Side-chain replacements in a nanobody against a phage tail assembly protein

The target was a phage tail assembly protein from Achromobacter, or possibly one domain of it: MPKKEIPDELTITLRKTVTLGQGSDAETFTELALREPIVEEVLAFNKESGKDAGDALRKLIAKVSGTPIAVISRIGARDFTTAANYLTSFMGGDEDEAGDEDEETGAGK

The starting binder was a nanobody, numbered here sequentially and not by an antibody scheme: QVQLQESGGGLVQPGGSLRLSCAASGFTYNIFIMSWVRQAPGEGREWVSSILSFNGFTYYADSVKGRFTIARDNVKNTLYLLMDSLKSDDTAVYYCARSTPFSSRDDPDYWGQGTQVTVSS

Here is the predicted structure of the unmutated complex.
């Protein structure tokens, strides 16, 4: 039985918090709460990602987190990459999967 | 470090077929677009085809649609371009290129050195 490697939800604590607005109306975002995307969201993402994967990813992250896209555009690149990797893992992406070869943690993958 | 190495170019007669390969290594992102881009003598670069890493969807320029097929072998980490019904207008240096969410298909962050395809009359 393979281990379940994709959690049903992922909460990312932002390394760089984002504040929208000014004065008493300012809202600060400290995390992203991600869920598995539904099929319709995956299909929309796939349709757009061939030309501008970055824009398609920002839209998907905003949708699945309930977070304004303006916030997604201002998070740190490492948090963006973490979010993107989580969401695309539901799409049958890299053969290296959760062990990920990017940090040389998976021998022989 | 990312490395892209094309091979499989050569001389072919009009109407012929050719398969290009691009060996890829050193990727640090799971989410990327692999592309073939060509450059004829004295011309700018022309995007030919792309494939997405995470769902395998493929895209083609109108000039090659129906004649060229892009494919990726995930096990070998190799990108292919199968070219059929070649025409003299397909003569060019063909480059393998990679884009991520921080770059675009039109401005890839890594390129191979290219392989020459010549369709001679």
């Amino acid at each position: 039985m393979p281990k379940k490697e994709i959690p049903d939800e992922l909460t990312i604590t932002l390394r760089k918090t984002v504040t929208l607005g000014q004065g008493s109306d300012a809202e600060t975002f400290t995390e992203l709460a991600l869920r598995e995307p539904i099929v319709e969201e995956v299909l929309a993402f796939n349709k757009e990602s061939g030309k501008d994967a970055g824009d398609a990813l920002r839209k998907l992250i905003a949708k699945v987190s309930g977070t304004p896209i303006a916030v997604i555009s201002r998070i740190g690149a490492r948090d963006f990459t973490t979010a993107a990797n989580y969401l695309t893992s539901f799409m049958g992406g890299d053969e290296d999967e959760a062990g990920d070869e990017d940090e040389e943690t998976g021998a022989g993958k | 470090q990312v490395q892209l190495q094309e091979s499989g170019g050569g001389l072919v007669q009009p109407g012929g077929s050719l398969r290009l390969s691009c060996a890829a290594s050193g990727f640090t992102y799971n989410i990327f677009i692999m592309s073939w881009v060509r450059q004829a003598p004295g011309e700018g670069r022309e995007w030919v085809s792309s494939i997405l890493s995470f769902n395998g969807f493929t895209y083609y320029a109108d000039s090659v649609k129906g004649r060229f097929t892009i494919a990726r072998d995930n096990v070998k980490n190799t990108l292919y371009l199968l070219m059929d019904s070649l025409k003299s207008d397909d003569t060019a240096v063909y480059y393998c290129a990679r884009s991520t969410p921080f770059s675009s298909r039109d401005d890839p962050d890594y390129w191979g050195q290219g392989t020459q395809v010549t369709v001679s009359s």

All structures and binding effects described here were predicted by computation, and none is an experimental observation.

Within the binder, the Y29F replacement greatly decreased predicted affinity for the target. In the starting design, Y29 of CDR1 lay against target T81, whereas the phenylalanine variant could not be placed on the target with confidence. Only a hydroxyl group had been removed, and it had shown no hydrogen bond to the target, so the contacts did not explain so large a loss. The starting design remained the current lead.

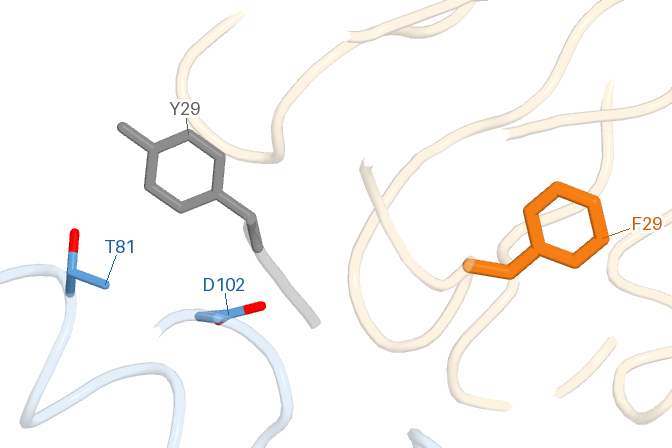
Y29F is laid onto the earlier pose near target T81 and D102, with the old side chain gray, the new one orange and target residues blue. Dashes in these pictures mark polar contacts in a single prediction; the text goes by what most predictions agree on, which may be fewer bonds.

For the F54L variant, the computed result was a large loss of binding relative to the current lead. F54, in CDR2, had rested against the target's helical residues F45 and T88, and with leucine no reliable binding arrangement emerged. Leucine is hydrophobic but smaller and not flat, which suggested that this patch needed the broad face of an aromatic ring. F54 was retained.

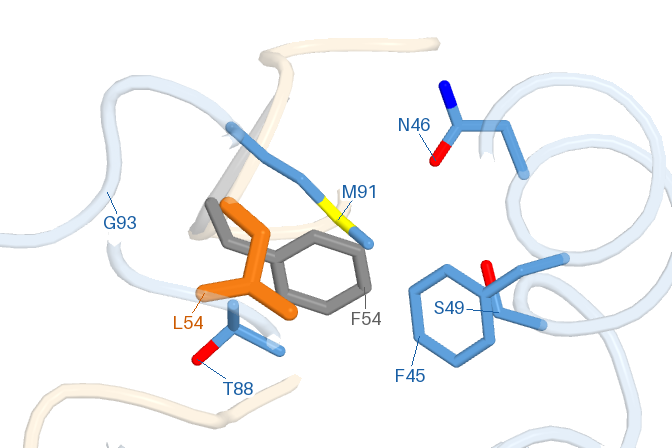
F54L is laid onto the earlier pose among target residues including F45, T88 and M91.

Once R105Y was introduced, the nanobody became a weaker binder in the prediction. R105 of CDR3 had only grazed target G50 and K51, yet the tyrosine variant had no dependable position on the target. A flexible, charged side chain may have suited this edge better than a rigid ring, although such light contacts gave little evidence. The replacement was discarded.

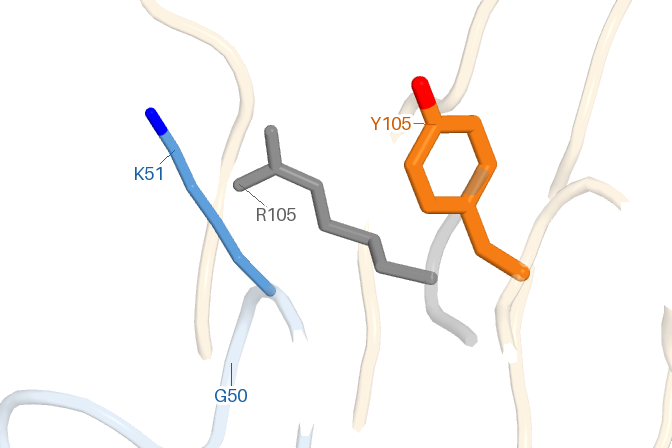
R105Y is shown beside target G50 and K51.

When placed in the current lead, L52F appeared unfavorable to modelled binding. L52 of CDR2 had sat against target S49, and the larger phenylalanine left the placement of the binder uncertain. There was possibly too little room for a ring so close to the target helix, and leucine was kept.

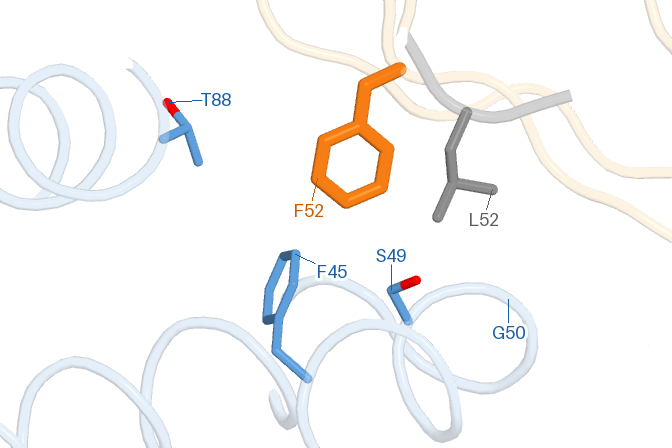
L52F is shown with target F45, S49, G50 and T88.

The Y29A replacement in CDR1 increased the binder's predicted affinity. The tyrosine's contact with target T81 disappeared, alanine made no lasting contact of its own, and the binder shifted on the target. The gain was therefore probably indirect. Since phenylalanine had fared much worse than tyrosine, removing the whole ring may have let the loop settle in a way that removing the hydroxyl alone could not. This design became the current lead.

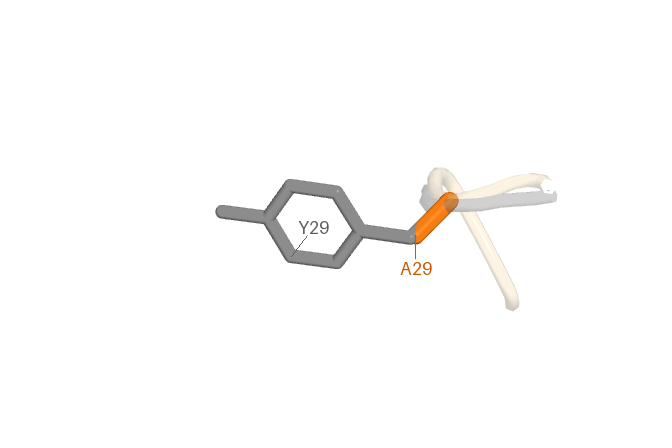
Y29A is shown with the old binder laid onto the new pose and no target residue near enough to draw.

Adding F57V gave a gain in computed binding over the current lead. F57 of CDR2 had leaned on target N46, while valine, in a shifted pose, only brushed target N46, G106 and A107. As at position 29, a large aromatic residue had proved dispensable, perhaps because a smaller one allowed neighboring residues to seat better. The current lead now carried Y29A/F57V.

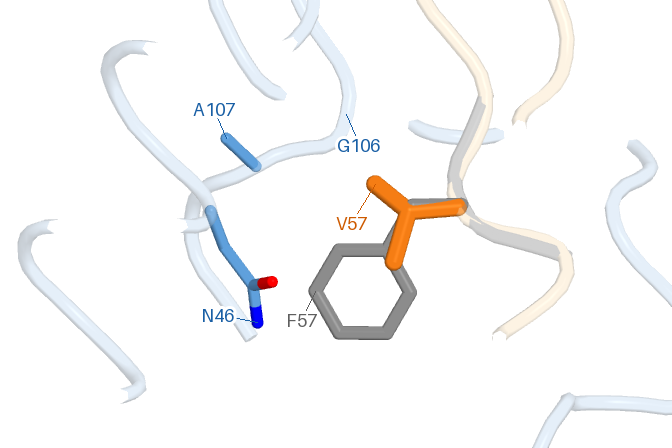
F57V is shown near target N46, G106 and A107, with the old binder laid onto the new pose.

With I31D introduced, the nanobody was predicted to bind far more weakly. I31 of CDR1 had covered target A84, N85 and T88, but aspartate held no persistent contact. The binder moved, bringing its F32 against target A53 and L57 and its R105 against target G50, without making up the loss. A charged group is costly to remove from water and was probably a poor substitute for nonpolar packing on this helix. I31 was retained.

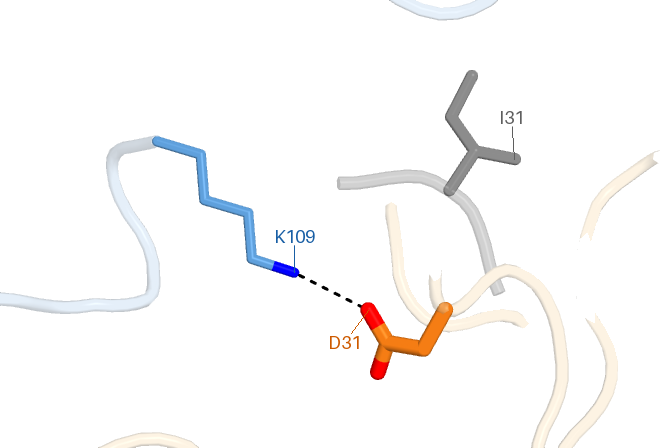
I31D is shown with target K109, the old binder being laid onto the new pose.

In the current lead, N55V seemed strongly unfavorable to predicted binding. N55 of CDR2 had formed a hydrogen bond to target N46 and lain against target M91, and the valine variant yielded no trustworthy complex. Valine's side chain cannot form that bond, but it also branches close to the backbone and restricts the shapes a loop can take, so the loss could not be assigned to the bond alone. The replacement was not carried forward.

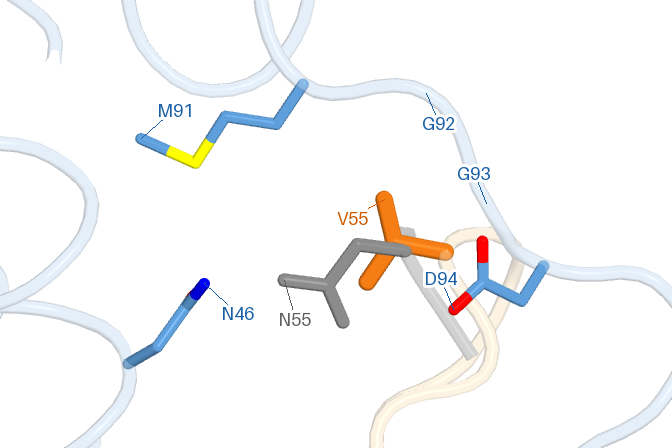
N55V is laid onto the earlier pose beside target N46 and M91 to D94.

The V57K replacement decreased the binder's expected affinity for the target. The light contacts of valine with target N46, G106 and A107 gave way to a lysine with no stable partner. The pose also shifted, and binder L52 lost its packing against target S49. A long, charged side chain thus appeared to disturb the seating of CDR2 while contributing nothing itself, and valine stayed.

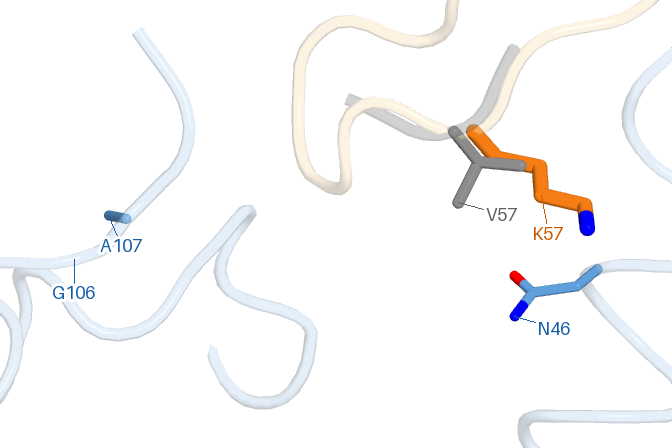
V57K is shown with target N46, G106 and A107.

For the Y59S variant, the modelled result was a loss of binding relative to the current lead. Y59 of CDR2 had made a hydrogen bond to the backbone of target N46 while lying across target S49, G50 and A107. Serine kept only a faint contact with G50, and the binder adopted a different pose. Although serine also bears a hydroxyl, it presumably lacked both the reach to that backbone and the ring to cover these small residues. Y59 was kept.

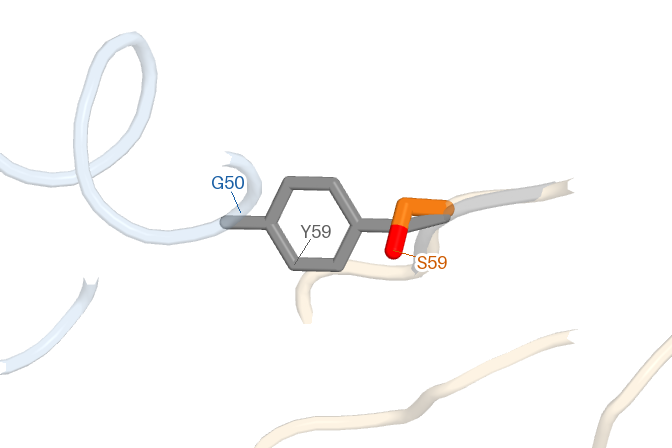
Y59S is shown beside target G50, with the old binder laid onto the new pose.

Once F102Q was introduced, the design became a much weaker binder by prediction. F102 of CDR3 had nestled against target A77 and F80, and with glutamine the binder found no convincing placement. Both target side chains are nonpolar, so a flexible amide that prefers hydrogen bonds was probably a poor match for them. The current lead was unchanged.

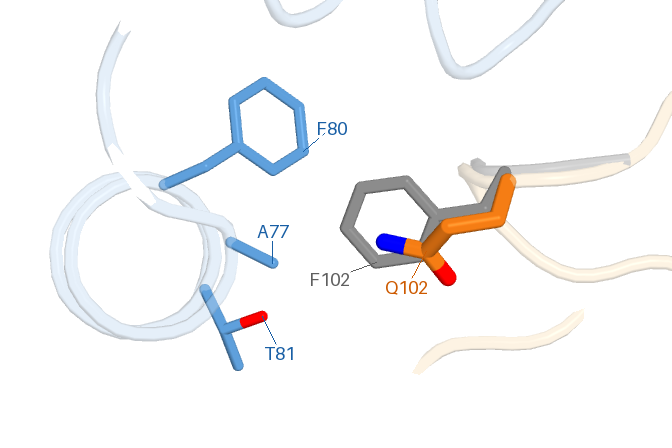
F102Q is laid onto the earlier pose near target A77, F80 and T81.

G56Y, when placed in the current lead, seemed inconsequential for computed binding. Neither glycine nor tyrosine at this CDR2 position kept up any contact with the target, although the pose shifted. The added ring presumably lay clear of the interface, where it was tolerated but had nothing to offer. Glycine was retained.

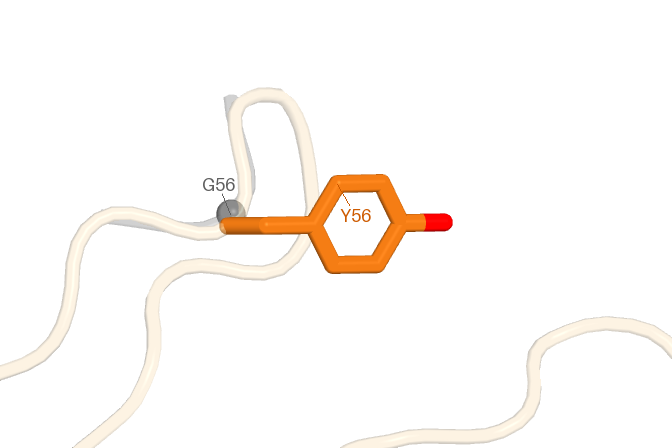
G56Y is shown with the old binder laid onto the new pose and no target residue within drawing range.

Within CDR2, the N55S replacement increased predicted affinity. Serine preserved the packing against target M91 but gave up the hydrogen bond to target N46, and in the shifted pose binder R105 also lost a hydrogen bond to the backbone of target G50. These contacts did not account for the gain, but they showed that the bond to N46 was dispensable. Taken with N55V, the result suggested that the loop preferred a small polar residue to a branched nonpolar one. The current lead became Y29A/N55S/F57V.

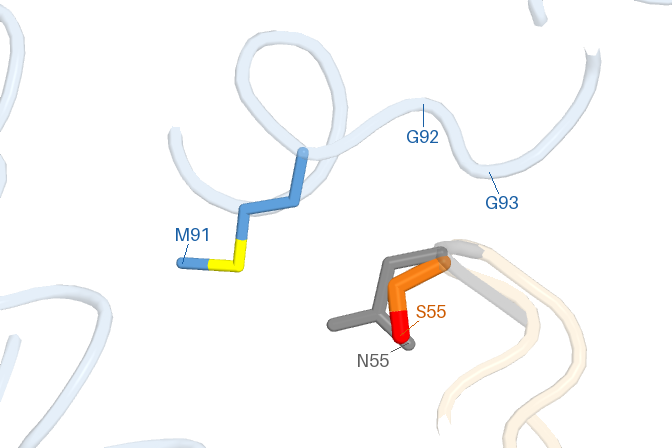
N55S is shown near target M91, G92 and G93, with the old binder laid onto the new pose.

The F102W variant showed a large loss of computed binding against the current lead. Tryptophan still met target A77 and F80, as phenylalanine had, but the binder shifted and its S55 came away from target M91. Aromatic character alone was evidently insufficient here. The larger ring system in CDR3 may have been accommodated only at the expense of the fit in CDR2, and F102 was kept.

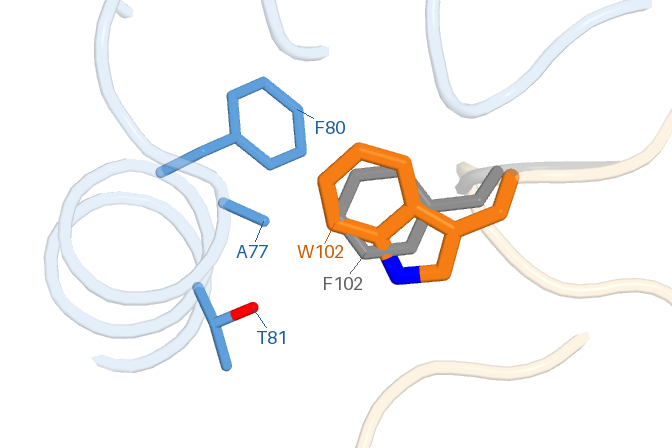
F102W is shown with target A77, F80 and T81.

After N30D was introduced, the nanobody was predicted to bind neither more tightly nor more weakly. Asparagine and aspartate at this CDR1 position both made only glancing contact with target N85, despite a shift in pose. The negative charge that had been so costly at neighboring position 31 was tolerated, probably because position 30 remained largely in water. The replacement was not adopted.

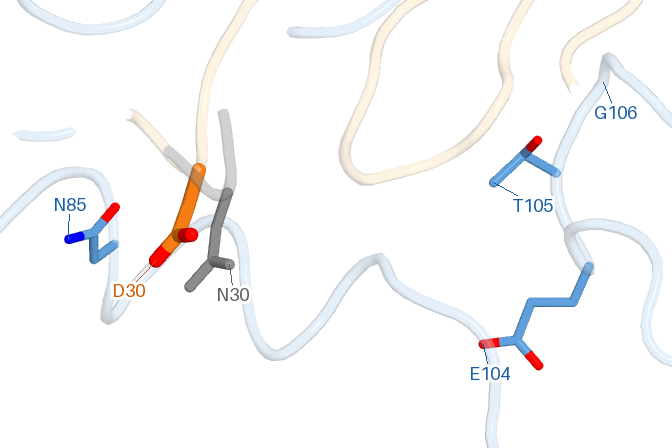
N30D is shown with target N85, E104, T105 and G106.

Placed in the current lead, F54V appeared unfavorable to modelled binding. In that lead, F54 of CDR2 spanned target F45, T88 and M91, of which valine held only T88. As the pose shifted, binder I31 exchanged target N85 for L57, and binder L52 exchanged target S49 for F45. Binder V57 settled against target N46, while binder S55 lost target M91. This rearrangement did not compensate, and together with F54L it pointed to a need for the ring's reach and flat surface. F54 stayed.

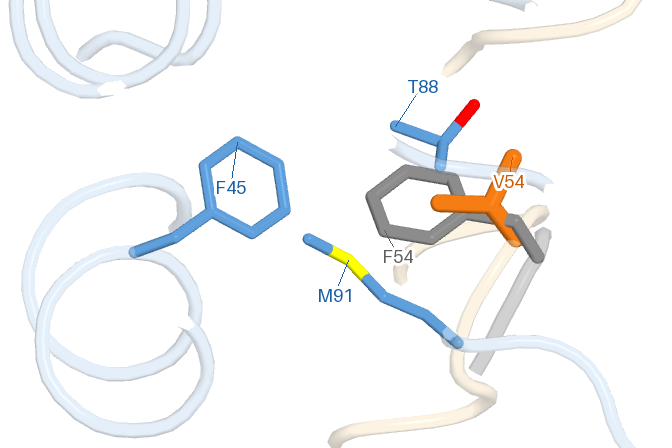
F54V is shown beside target F45, T88 and M91.

The F102E replacement in CDR3 sharply decreased the binder's predicted affinity. Where phenylalanine had pressed against target A77 and F80, glutamate left the complex without a well-defined arrangement. Placing a carboxylate on this nonpolar patch was probably costly, in agreement with the loss seen for glutamine, and the replacement was rejected.

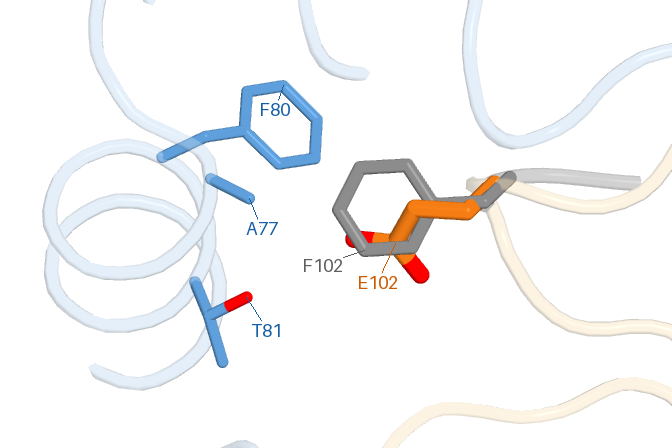
F102E is laid onto the earlier pose beside target A77, F80 and T81.

The best design overall carried Y29A/N55S/F57V and was predicted to bind far better than the starting nanobody, with moderate confidence in its modelled interface. Its sequence was: QVQLQESGGGLVQPGGSLRLSCAASGFTANIFIMSWVRQAPGEGREWVSSILSFSGVTYYADSVKGRFTIARDNVKNTLYLLMDSLKSDDTAVYYCARSTPFSSRDDPDYWGQGTQVTVSS

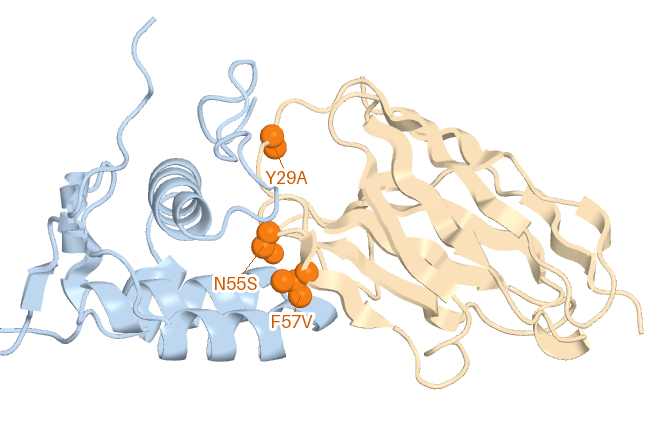
The whole final complex is shown with the target pale blue, the binder pale orange and the side chains that differ from the start as orange spheres.

Taken together, the predictions favored a binder that met the target's helices with closely sized hydrophobic side chains. The interface was carried by binder I31 on target A84, N85 and T88, by binder F54 on target F45, T88 and M91, and by binder F102 on target A77 and F80. Binder Y59 supplied both a ring against target G50 and a hydrogen bond to the backbone of target N46. Leucine was preferred to phenylalanine at position 52, beside target S49, and arginine to tyrosine at position 105, beside target K51. Binder I33 lay on target A53 and binder P101 on target L57 and F80, but neither was varied, so their preferences remained unknown.

Around this core, the predictions favored smaller side chains in the binder: alanine at 29, serine at 55 and valine at 57. They disfavored phenylalanine at 29, valine at 55 and lysine at 57, and were indifferent to the replacements tried at 30 and 56. Within the core, the changes to avoid for predicted binding were a negative charge at 31, a smaller aliphatic residue at 54, a short side chain at 59, and a polar, charged or bulkier residue in place of F102.